Side-chain swaps in a nanobody designed against a bacterial toxin

The target was a bacterial toxin with this sequence: MMAYTLVISPVARDDLKQIYQYGALNWGISRATSYLEHIKEQLWHLTEHPEMGVMRDELLPAMRSLSVDSHVVFYRLQELQVQIVRVLHARQDPQLHIK

The starting nanobody, numbered sequentially along its chain, was: EVQLVESGGGLVQPGGSLRLSCAASGFTISSYLMSWVRQAPGKGLEWIGRIFKGGSTDYNPSLKSLVTISRDNSKNTLYLQMNSLRAEDTATYYCARVYIDDSWDSTIWRGRPDYWGQGTTVTVSS

Modelled complex:
């Protein structure tokens, strides 16, 4: 039985939509779908391994990050929840996008 | 008609190994999150682990060193390899297909088993 619930913030959902839309336009629907599914799989792994990401307390308290291919998932652990805050491209500055 | 049929159970000595099979029909196992669960006599269900569409796995931390989940997509079959078996591993073992609600509009992503096999019984005698 998994102990953690996976909660996706509205902004993070928009991040995932934009990642998919960009991939579909540039690489086609099949590759974009596979890429999004891979990110989703990593999010699900966090419900069993919530502390696998790198601690990022300098951004916000309890913040962690997990690299997935060209993107980085920023999440927090609170109230037995894995809270997905943002999914940013690895070249984006998280200080500018995490508030 | 979705069906899951577990097999490979039986009597095994402590310290032994066993590979369980779960033959799936009515769907493609590589298109779903698949799970193994067990129930010891007189006890509740215990989650063993899962295999994702992409083939990565997660395991119950207490069982992680003893079990390995794999699949053969050409045979539409899920496997559970169990090693170093103990009397406490005596149980009925089930495979399950897991429905995932991870839609674009969902704030909370959930998974729940939607189909189960009838189980295969493993007895570890000591």
């Amino acid at each position: 039985m998994m102990a953690y619930t996976l909660v996706i913030s509205p902004v993070a959902r928009d991040d995932l939509k934009q990642i998919y839309q960009y991939g579909a336009l540039n690489w086609g629907i099949s590759r974009a779908t596979s890429y999004l599914e891979h990110i989703k799989e990593q999010l699900w792994h966090l419900t069993e391994h919530p502390e696998m990401g790198v601690m990022r307390d300098e951004l916000l308290p309890a913040m962690r990050s997990l690299s997935v291919d060209s993107h980085v998932v920023f999440y927090r652990l609170q109230e037995l929840q894995v809270q997905i805050v943002r999914v940013l491209h690895a070249r984006q500055d998280p200080q500018l996008h995490i508030k | 008609e979705v069906q899951l049929v577990e097999s490979g159970g039986g009597l095994v000595q402590p310290g032994g190994s066993l590979r369980l099979s779960c033959a799936a029909s009515g769907f493609t196992i590589s298109s779903y999150l698949m799970s193994w669960v067990r129930q010891a006599p007189g006890k509740g269900l215990e989650w063993i682990g899962r295999i994702f569409k992409g083939g990565s796995t997660d395991y119950n931390p207490s069982l992680k060193s003893l079990v390995t989940i794999s699949r053969d997509n050409s045979k539409n079959t899920l496997y559970l390899q169990m090693n170093s078996l103990r009397a406490e591993d005596t149980a009925t073992y089930y495979c399950a297909r897991v429905y995932i609600d991870d839609s674009w509009d969902s704030t909370i992503w959930r998974g729940r088993p939607d189909y189960w096999g009838q189980g295969t019984t493993v007895t570890v005698s000591s």

All structures and effects on binding here are a prediction model's guesses, presumably reasonable ones, and none was measured.

The first design made the swap I108L in the nanobody's CDR3, and the predicted effect was negative. Ile108 had only grazed Thr5, Leu6 and Val7 on a strand of the toxin, yet with leucine there, the nanobody could not be placed with confidence. Such light contacts did not explain the loss. The starting nanobody remained the parent sequence, meaning the best so far, on which each new swap was made and against which it was judged.

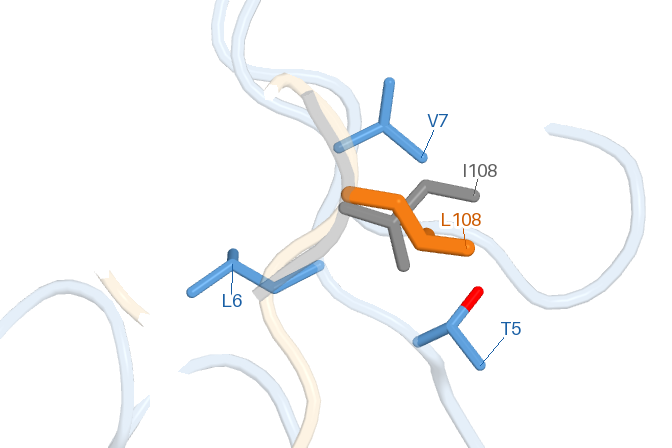
The I108L swap beside toxin Thr5, Leu6 and Val7, with the old side chain in gray, the new one in orange and the toxin residues in blue. Only one of the repeated predictions is pictured each time, with dashes for its possible hydrogen bonds; the description keeps to bonds found in a majority of the models.

At the same position, I108Y left predicted binding about the same. The tyrosine rested against toxin Val7, which isoleucine had merely brushed, and the nanobody's neighboring Thr107 picked up a hydrogen bond to toxin Arg13. These added contacts brought no clear benefit, so the parent sequence kept its isoleucine.

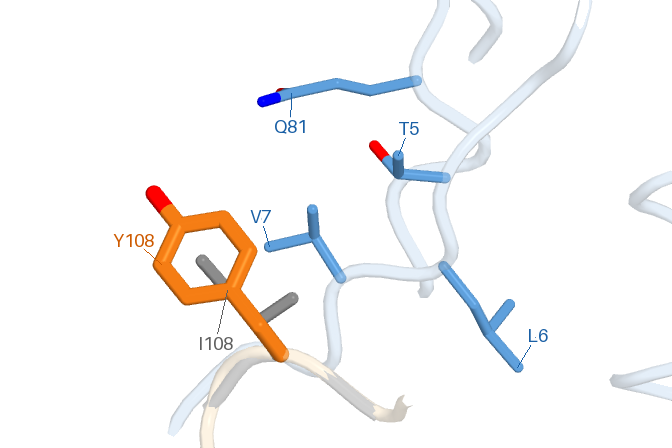
The I108Y swap with toxin Thr5, Leu6, Val7 and Gln81.

Over in CDR2, F52K was predicted to diminish binding sharply. Phe52 had laid its ring against Glu41, Trp44 and His45 on a toxin helix, and the lysine version gave no reliable model of the complex. A lysine might seem a natural partner for that glutamate, but a flexible, charged chain was probably a poor substitute for a flat surface beside the tryptophan and histidine rings.

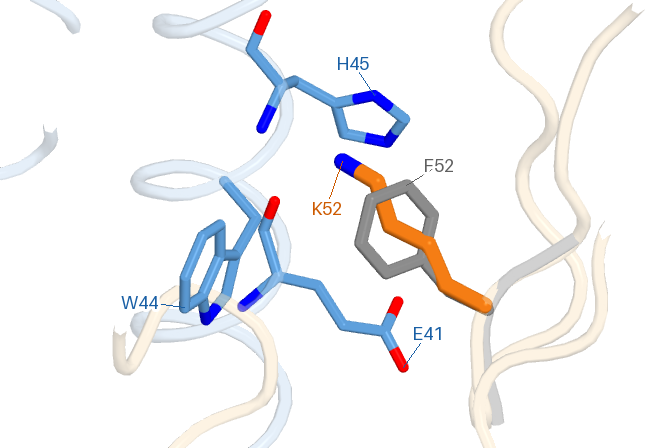
The F52K variant laid onto the parent sequence's pose, with toxin Glu41, Trp44 and His45.

The next design, F52Q, was expected to be a much weaker binder than the parent sequence. Glutamine is polar but neutral, and it too left the nanobody's placement uncertain. That suggested that the trouble went beyond lysine's charge, to the loss of the ring that had covered this patch of helix.

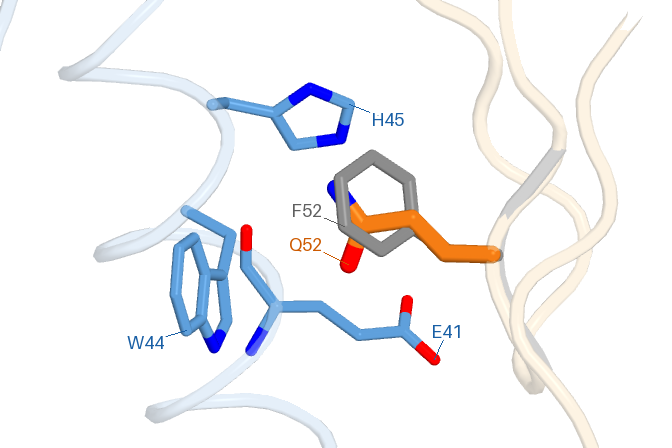
The F52Q variant overlaid on the parent sequence's pose, near toxin Glu41, Trp44 and His45.

Then came F52Y, with a large predicted loss. Tyrosine kept the ring that had met toxin Glu41, Trp44 and His45 and added only a hydroxyl, but no dependable arrangement of the two proteins emerged. Being aromatic was evidently not enough. Perhaps the site had no room for the hydroxyl, or no hydrogen-bond partner to offer it. Phe52 stayed.

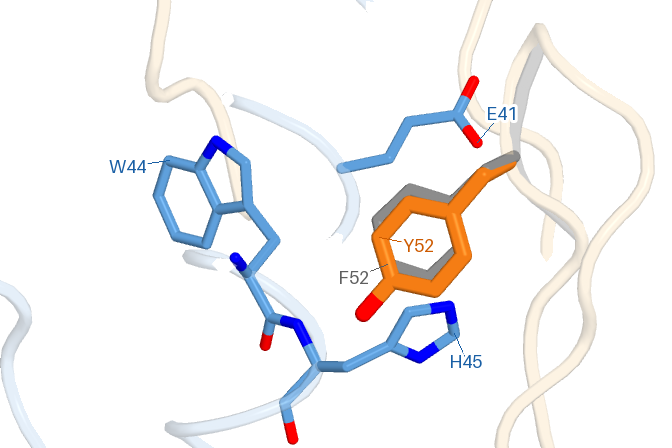
The F52Y variant placed on the parent sequence's pose, beside toxin Glu41, Trp44 and His45.

A little further along CDR2, S56D had a strongly negative predicted effect. Ser56 had formed hydrogen bonds with toxin Glu41 and His45, whereas the aspartate design could not be positioned reliably. A serine hydroxyl can donate a hydrogen bond to a glutamate. Aspartate normally cannot, and its negative charge would likely have been repelled by Glu41.

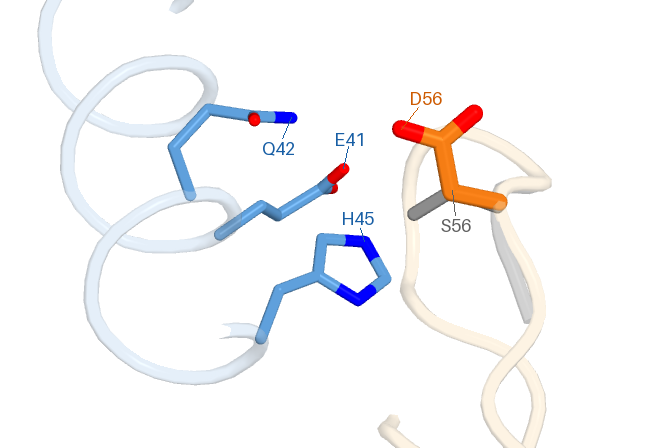
The S56D variant laid onto the parent sequence's pose, with toxin Glu41, Gln42 and His45.

Back in CDR3, the swap W104D made the modelled interface deteriorate badly. Trp104 had nestled against toxin Leu16, Lys17, Tyr20 and Leu36, a largely nonpolar surface when the lysine's carbon chain is included. With aspartate, the complex could no longer be modelled with confidence. A short, charged group would presumably have covered little of that surface while paying a high price for shedding its water.

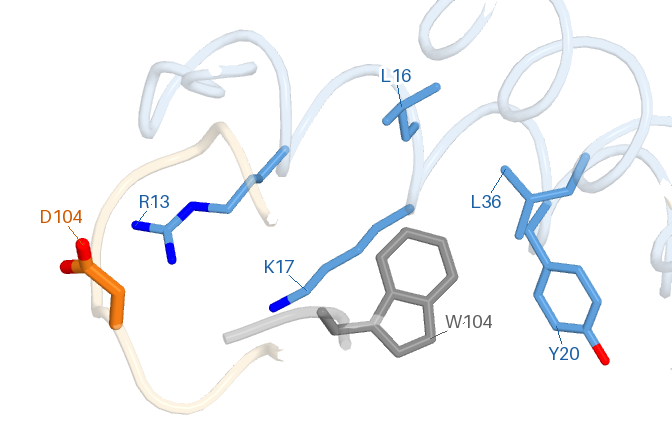
The W104D variant overlaid on the parent sequence's pose, among toxin Arg13, Leu16, Lys17, Tyr20 and Leu36.

W109Y exchanged one aromatic residue for another in CDR3 and was predicted to diminish binding greatly. The backbone of Trp109 had hydrogen-bonded to that of toxin Leu6, while its side chain bridged Leu6 and Ile8 on the toxin's strand and Leu16, Lys40, Leu43 and Trp44 on its helices. The tyrosine design found no convincing fit. Its smaller ring probably could not fill this mostly hydrophobic pocket as tryptophan's fused rings had.

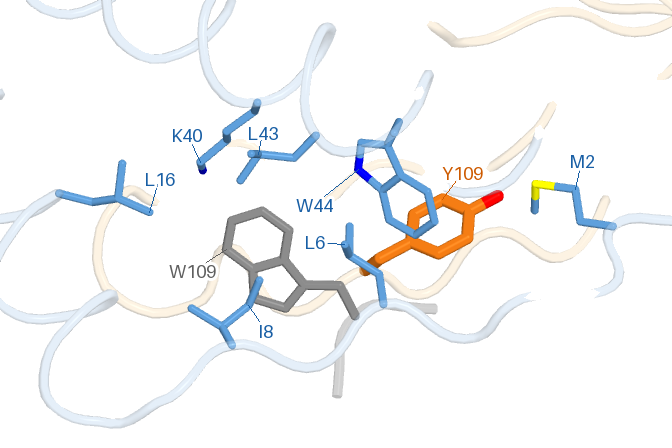
The W109Y variant placed on the parent sequence's pose, with toxin residues including Leu6, Ile8, Leu16, Lys40, Leu43 and Trp44.

Next door, R110L gave a design expected to be a weaker binder. Arg110 had made only glancing contact with toxin Trp44, but with leucine the binding arrangement became uncertain. The contacts offered no real explanation, and the parent sequence kept its arginine.

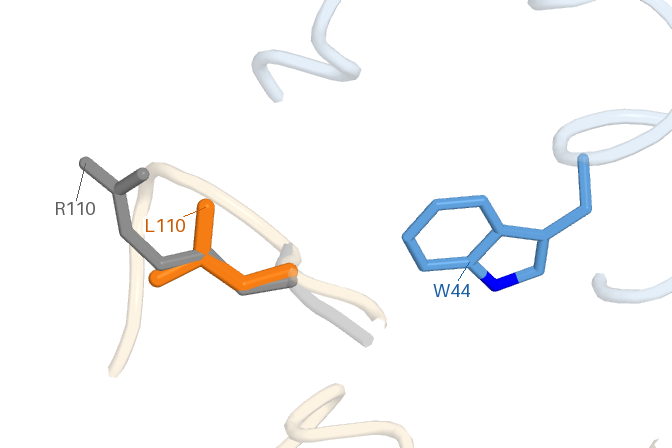
The R110L swap next to toxin Trp44.

With D58L, in CDR2, there was a large predicted loss. Asp58 had hydrogen-bonded to toxin His45 and His49 and had lain against His45 and Glu48. Leucine has a similar branched shape but no side-chain oxygens to accept hydrogen bonds, and it yielded no trustworthy model of the complex. The histidines seemed to call for a polar partner. At this point the parent sequence was still the starting nanobody.

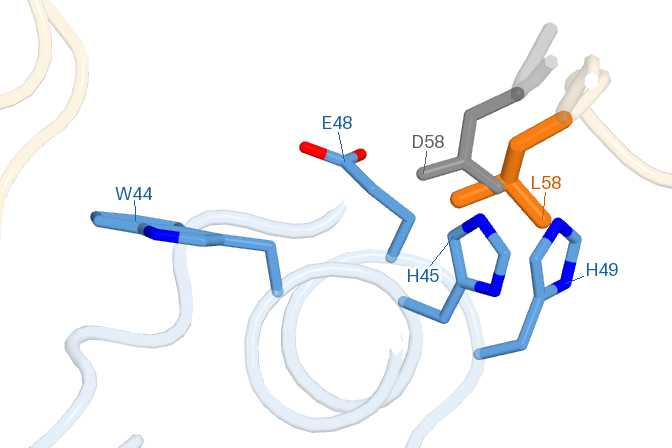
The D58L swap with toxin Trp44, His45, Glu48 and His49.

The following design carried I100L in CDR3, a swap predicted to boost binding. Both isoleucine and leucine leaned on toxin Trp44, and the contacts that changed belonged to the nanobody's nearby Asp102. It gained a hydrogen bond and close contact with Trp44, gave up some packing against toxin Lys40, and no longer sat near the like charge of toxin Glu37. Moving the side-chain branch at position 100 may have let the loop settle more comfortably against the helix. This design became the parent sequence.

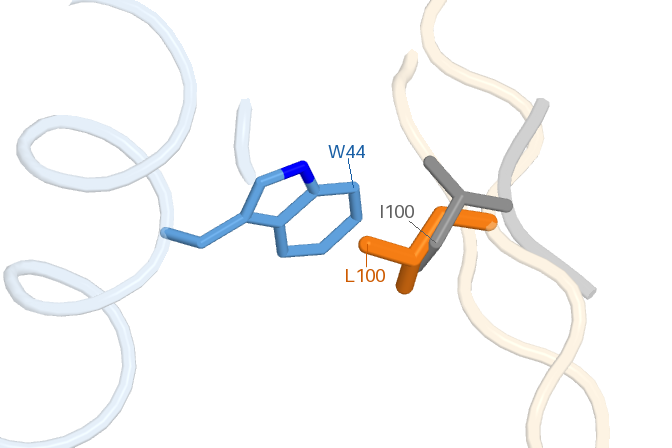
The I100L swap beside toxin Trp44.

On that background, D58A was expected to make a far weaker binder. In the parent sequence, Asp58 hydrogen-bonded to toxin His45 and sat against both His45 and Glu48. Trimming it to a methyl group left the nanobody without a well-defined position. Since a small nonpolar residue and a larger one had both fared poorly here, the missing carboxylate was a likelier cause than size.

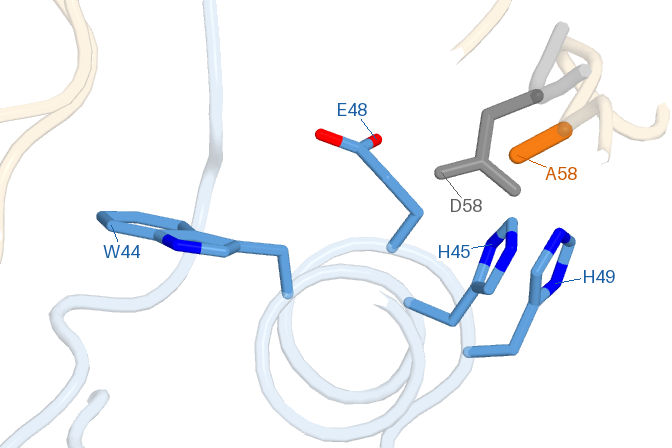
The D58A swap near toxin Trp44, His45, Glu48 and His49.

When W104L was made in CDR3, the modelled interface improved. In the parent sequence, the tryptophan touched toxin Lys17, Tyr20 and Leu36. Leucine kept Lys17 and Leu36, let go of Tyr20 and reached Leu16, while the nanobody's Thr107 came to rest against toxin Arg13. Taken with the aspartate result, this suggested that the patch needed a hydrophobic side chain, though not necessarily a large aromatic one. Leu104 joined Leu100 in the parent sequence.

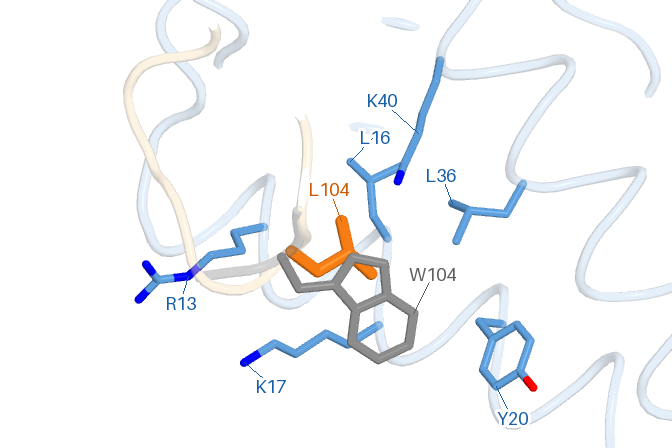
The W104L swap among toxin Arg13, Leu16, Lys17, Tyr20, Leu36 and Lys40.

The series returned to CDR2 with F52N, whose predicted effect was negative. Asparagine stayed against toxin Glu41 and formed a hydrogen bond to His45, but it lacked the phenylalanine's contact with Trp44. Nearby, the hydrogen bonds from nanobody Arg50 to toxin Thr47 and from nanobody Ser56 to toxin Glu41 disappeared, as did a contact between the nanobody's framework residue Trp47 and toxin Met1. Toxin Tyr4 gained a contact with nanobody Val98 and a backbone hydrogen bond with Gly111, which apparently did not make up for the looser hold on the helix.

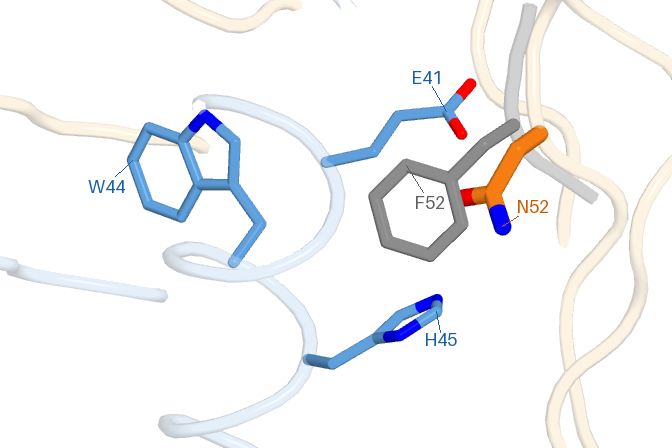
The F52N swap with toxin Glu41, Trp44 and His45.

F52K was then tried again, now alongside Leu100 and Leu104, and the modelled interface deteriorated severely. This time the contacts could be inspected: lysine lay against toxin Glu41 without forming a salt bridge, and had left Trp44 and His45. Nanobody Arg50 and Gly54 lost their hydrogen bonds to toxin Thr47 and Glu41, respectively, and nanobody Trp47 parted from toxin Met1. The backbone bond between nanobody Gly111 and toxin Tyr4 appeared here too, but nanobody Asp102 moved close to the negative charge of toxin Glu37. The phenylalanine therefore seemed to support its neighbors' contacts as well as its own, and it was retained.

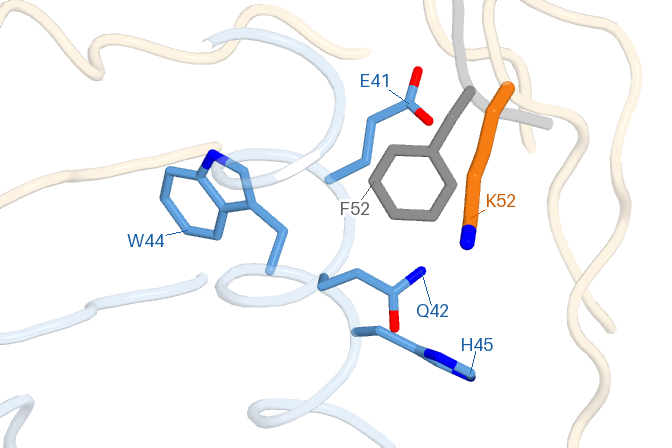
The F52K swap beside toxin Glu41, Gln42, Trp44 and His45.

In CDR3, W109V brought a steep predicted loss. Trp109 had still been filling the pocket formed by toxin Leu6, Ile8, Leu16, Lys40, Leu43 and Trp44, and the valine design could not be seated with any certainty. Valine is hydrophobic and could in principle make the same backbone hydrogen bond to Leu6. As with tyrosine, what was missing was probably tryptophan's size and shape.

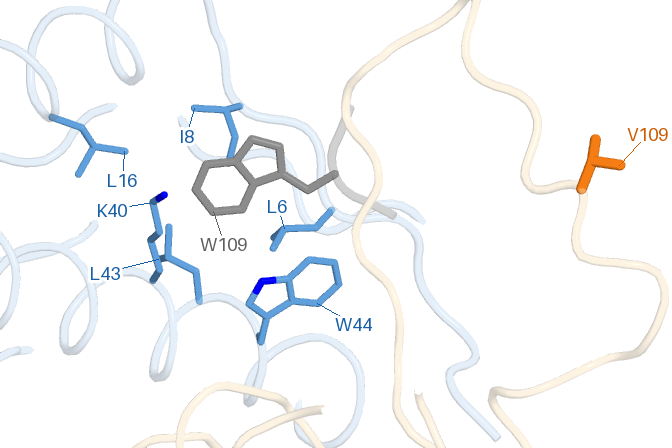
The W109V variant laid onto the parent sequence's pose, with toxin Leu6, Ile8, Leu16, Lys40, Leu43 and Trp44.

The design with L104D was expected to be a much weaker binder. Leu104 had been in contact with toxin Leu16, Lys17 and Leu36, and aspartate again produced no credible complex. Whether it replaced tryptophan or leucine, any attraction to the toxin's nearby Arg13 or Lys17 apparently could not repay the loss of nonpolar contact.

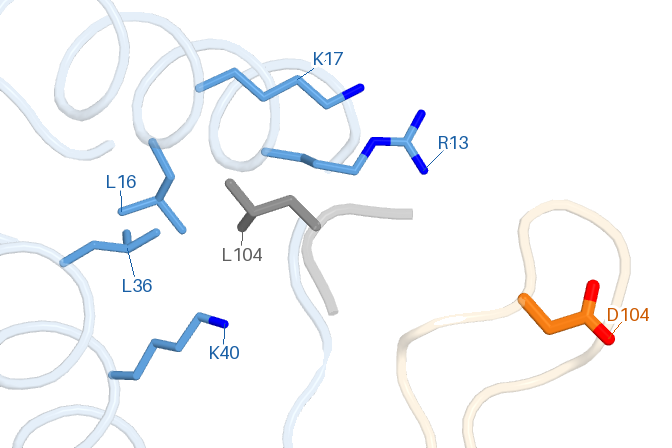
The L104D variant overlaid on the parent sequence's pose, among toxin Arg13, Leu16, Lys17, Leu36 and Lys40.

In the same loop, D102A was predicted to diminish binding drastically. Asp102 had made a salt bridge with toxin Lys40 and a hydrogen bond to Trp44, lying close against both, and its backbone also hydrogen-bonded to Lys40. With alanine, the nanobody's position was left in doubt. The backbone group was still available, so the carboxylate's interactions were likely what mattered. The parent sequence was unchanged.

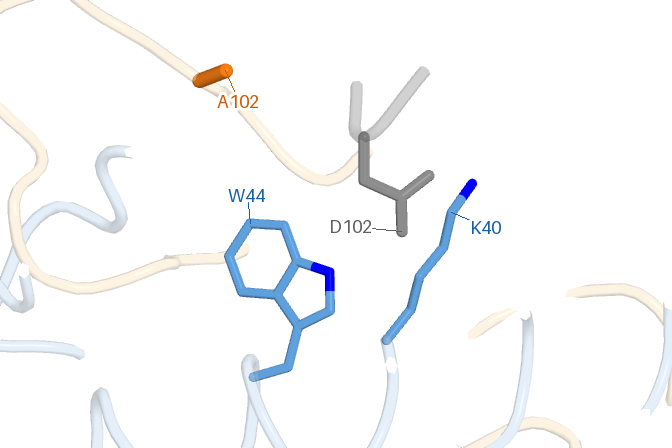
The D102A variant placed on the parent sequence's pose, near toxin Lys40 and Trp44.

For T107E, also in CDR3, the predicted effect was positive. Glutamate preserved the threonine's backbone hydrogen bond with toxin Ile8 but dropped its contact with Arg13, and no salt bridge to that arginine appeared. A new salt bridge formed instead between nanobody Asp105 and toxin Lys17, while nanobody Trp47 lost touch with toxin Met1, and nanobody Leu104 with toxin Leu36. Extra negative charge may have suited this positively charged stretch of helix, although the contacts explained the gain only in part. The swap was kept.

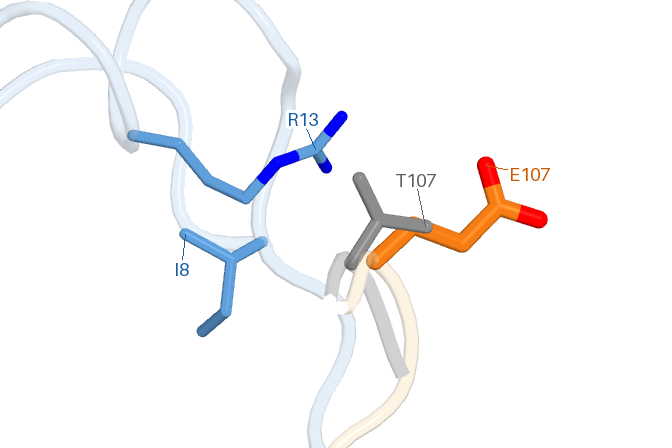
The T107E swap with toxin Ile8 and Arg13.

That design, combining I100L, W104L and T107E, ranked highest in the series. Its interface was modelled with confidence, and it was expected to be a far stronger binder than the starting nanobody.

Its sequence was: EVQLVESGGGLVQPGGSLRLSCAASGFTISSYLMSWVRQAPGKGLEWIGRIFKGGSTDYNPSLKSLVTISRDNSKNTLYLQMNSLRAEDTATYYCARVYLDDSLDSEIWRGRPDYWGQGTTVTVSS

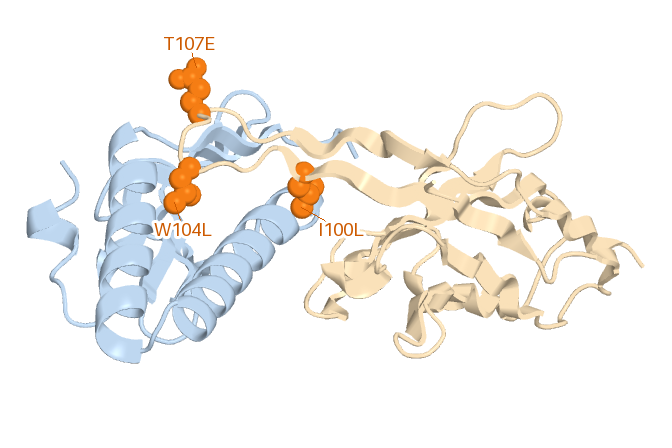
The whole final complex, with the toxin in pale blue, the nanobody in pale orange and the side chains from I100L, W104L and T107E as orange spheres.

So what did this toxin want from a binder? In CDR3, the predictions favored a tryptophan at position 109 to fill the pocket between the toxin's strand and helices, with the backbones of positions 107 and 109 paired to that strand. They favored leucine at 100 against toxin Trp44, aspartate at 102 to engage toxin Lys40 and Trp44, and a hydrophobic residue at 104, where leucine ranked above tryptophan. At 107, glutamate was preferred to threonine.

In CDR2, the predictions favored phenylalanine at 52 against toxin Glu41, Trp44 and His45, with serine at 56 and aspartate at 58 as hydrogen-bond partners for His45. The nanobody's Trp47, Arg50, Lys53, Gly54 and Asp105 also made contacts in the final model, but were never swapped, so their importance went untested.

The predictions argued against a negative charge at nanobody positions 56 or 104, a nonpolar residue in place of Asp58 or Asp102, a smaller side chain at 109, and every replacement tried at 52, even tyrosine. They also counselled care at the lightly touching positions 108 and 110, where leucine brought a predicted loss that the contacts gave no reason to expect.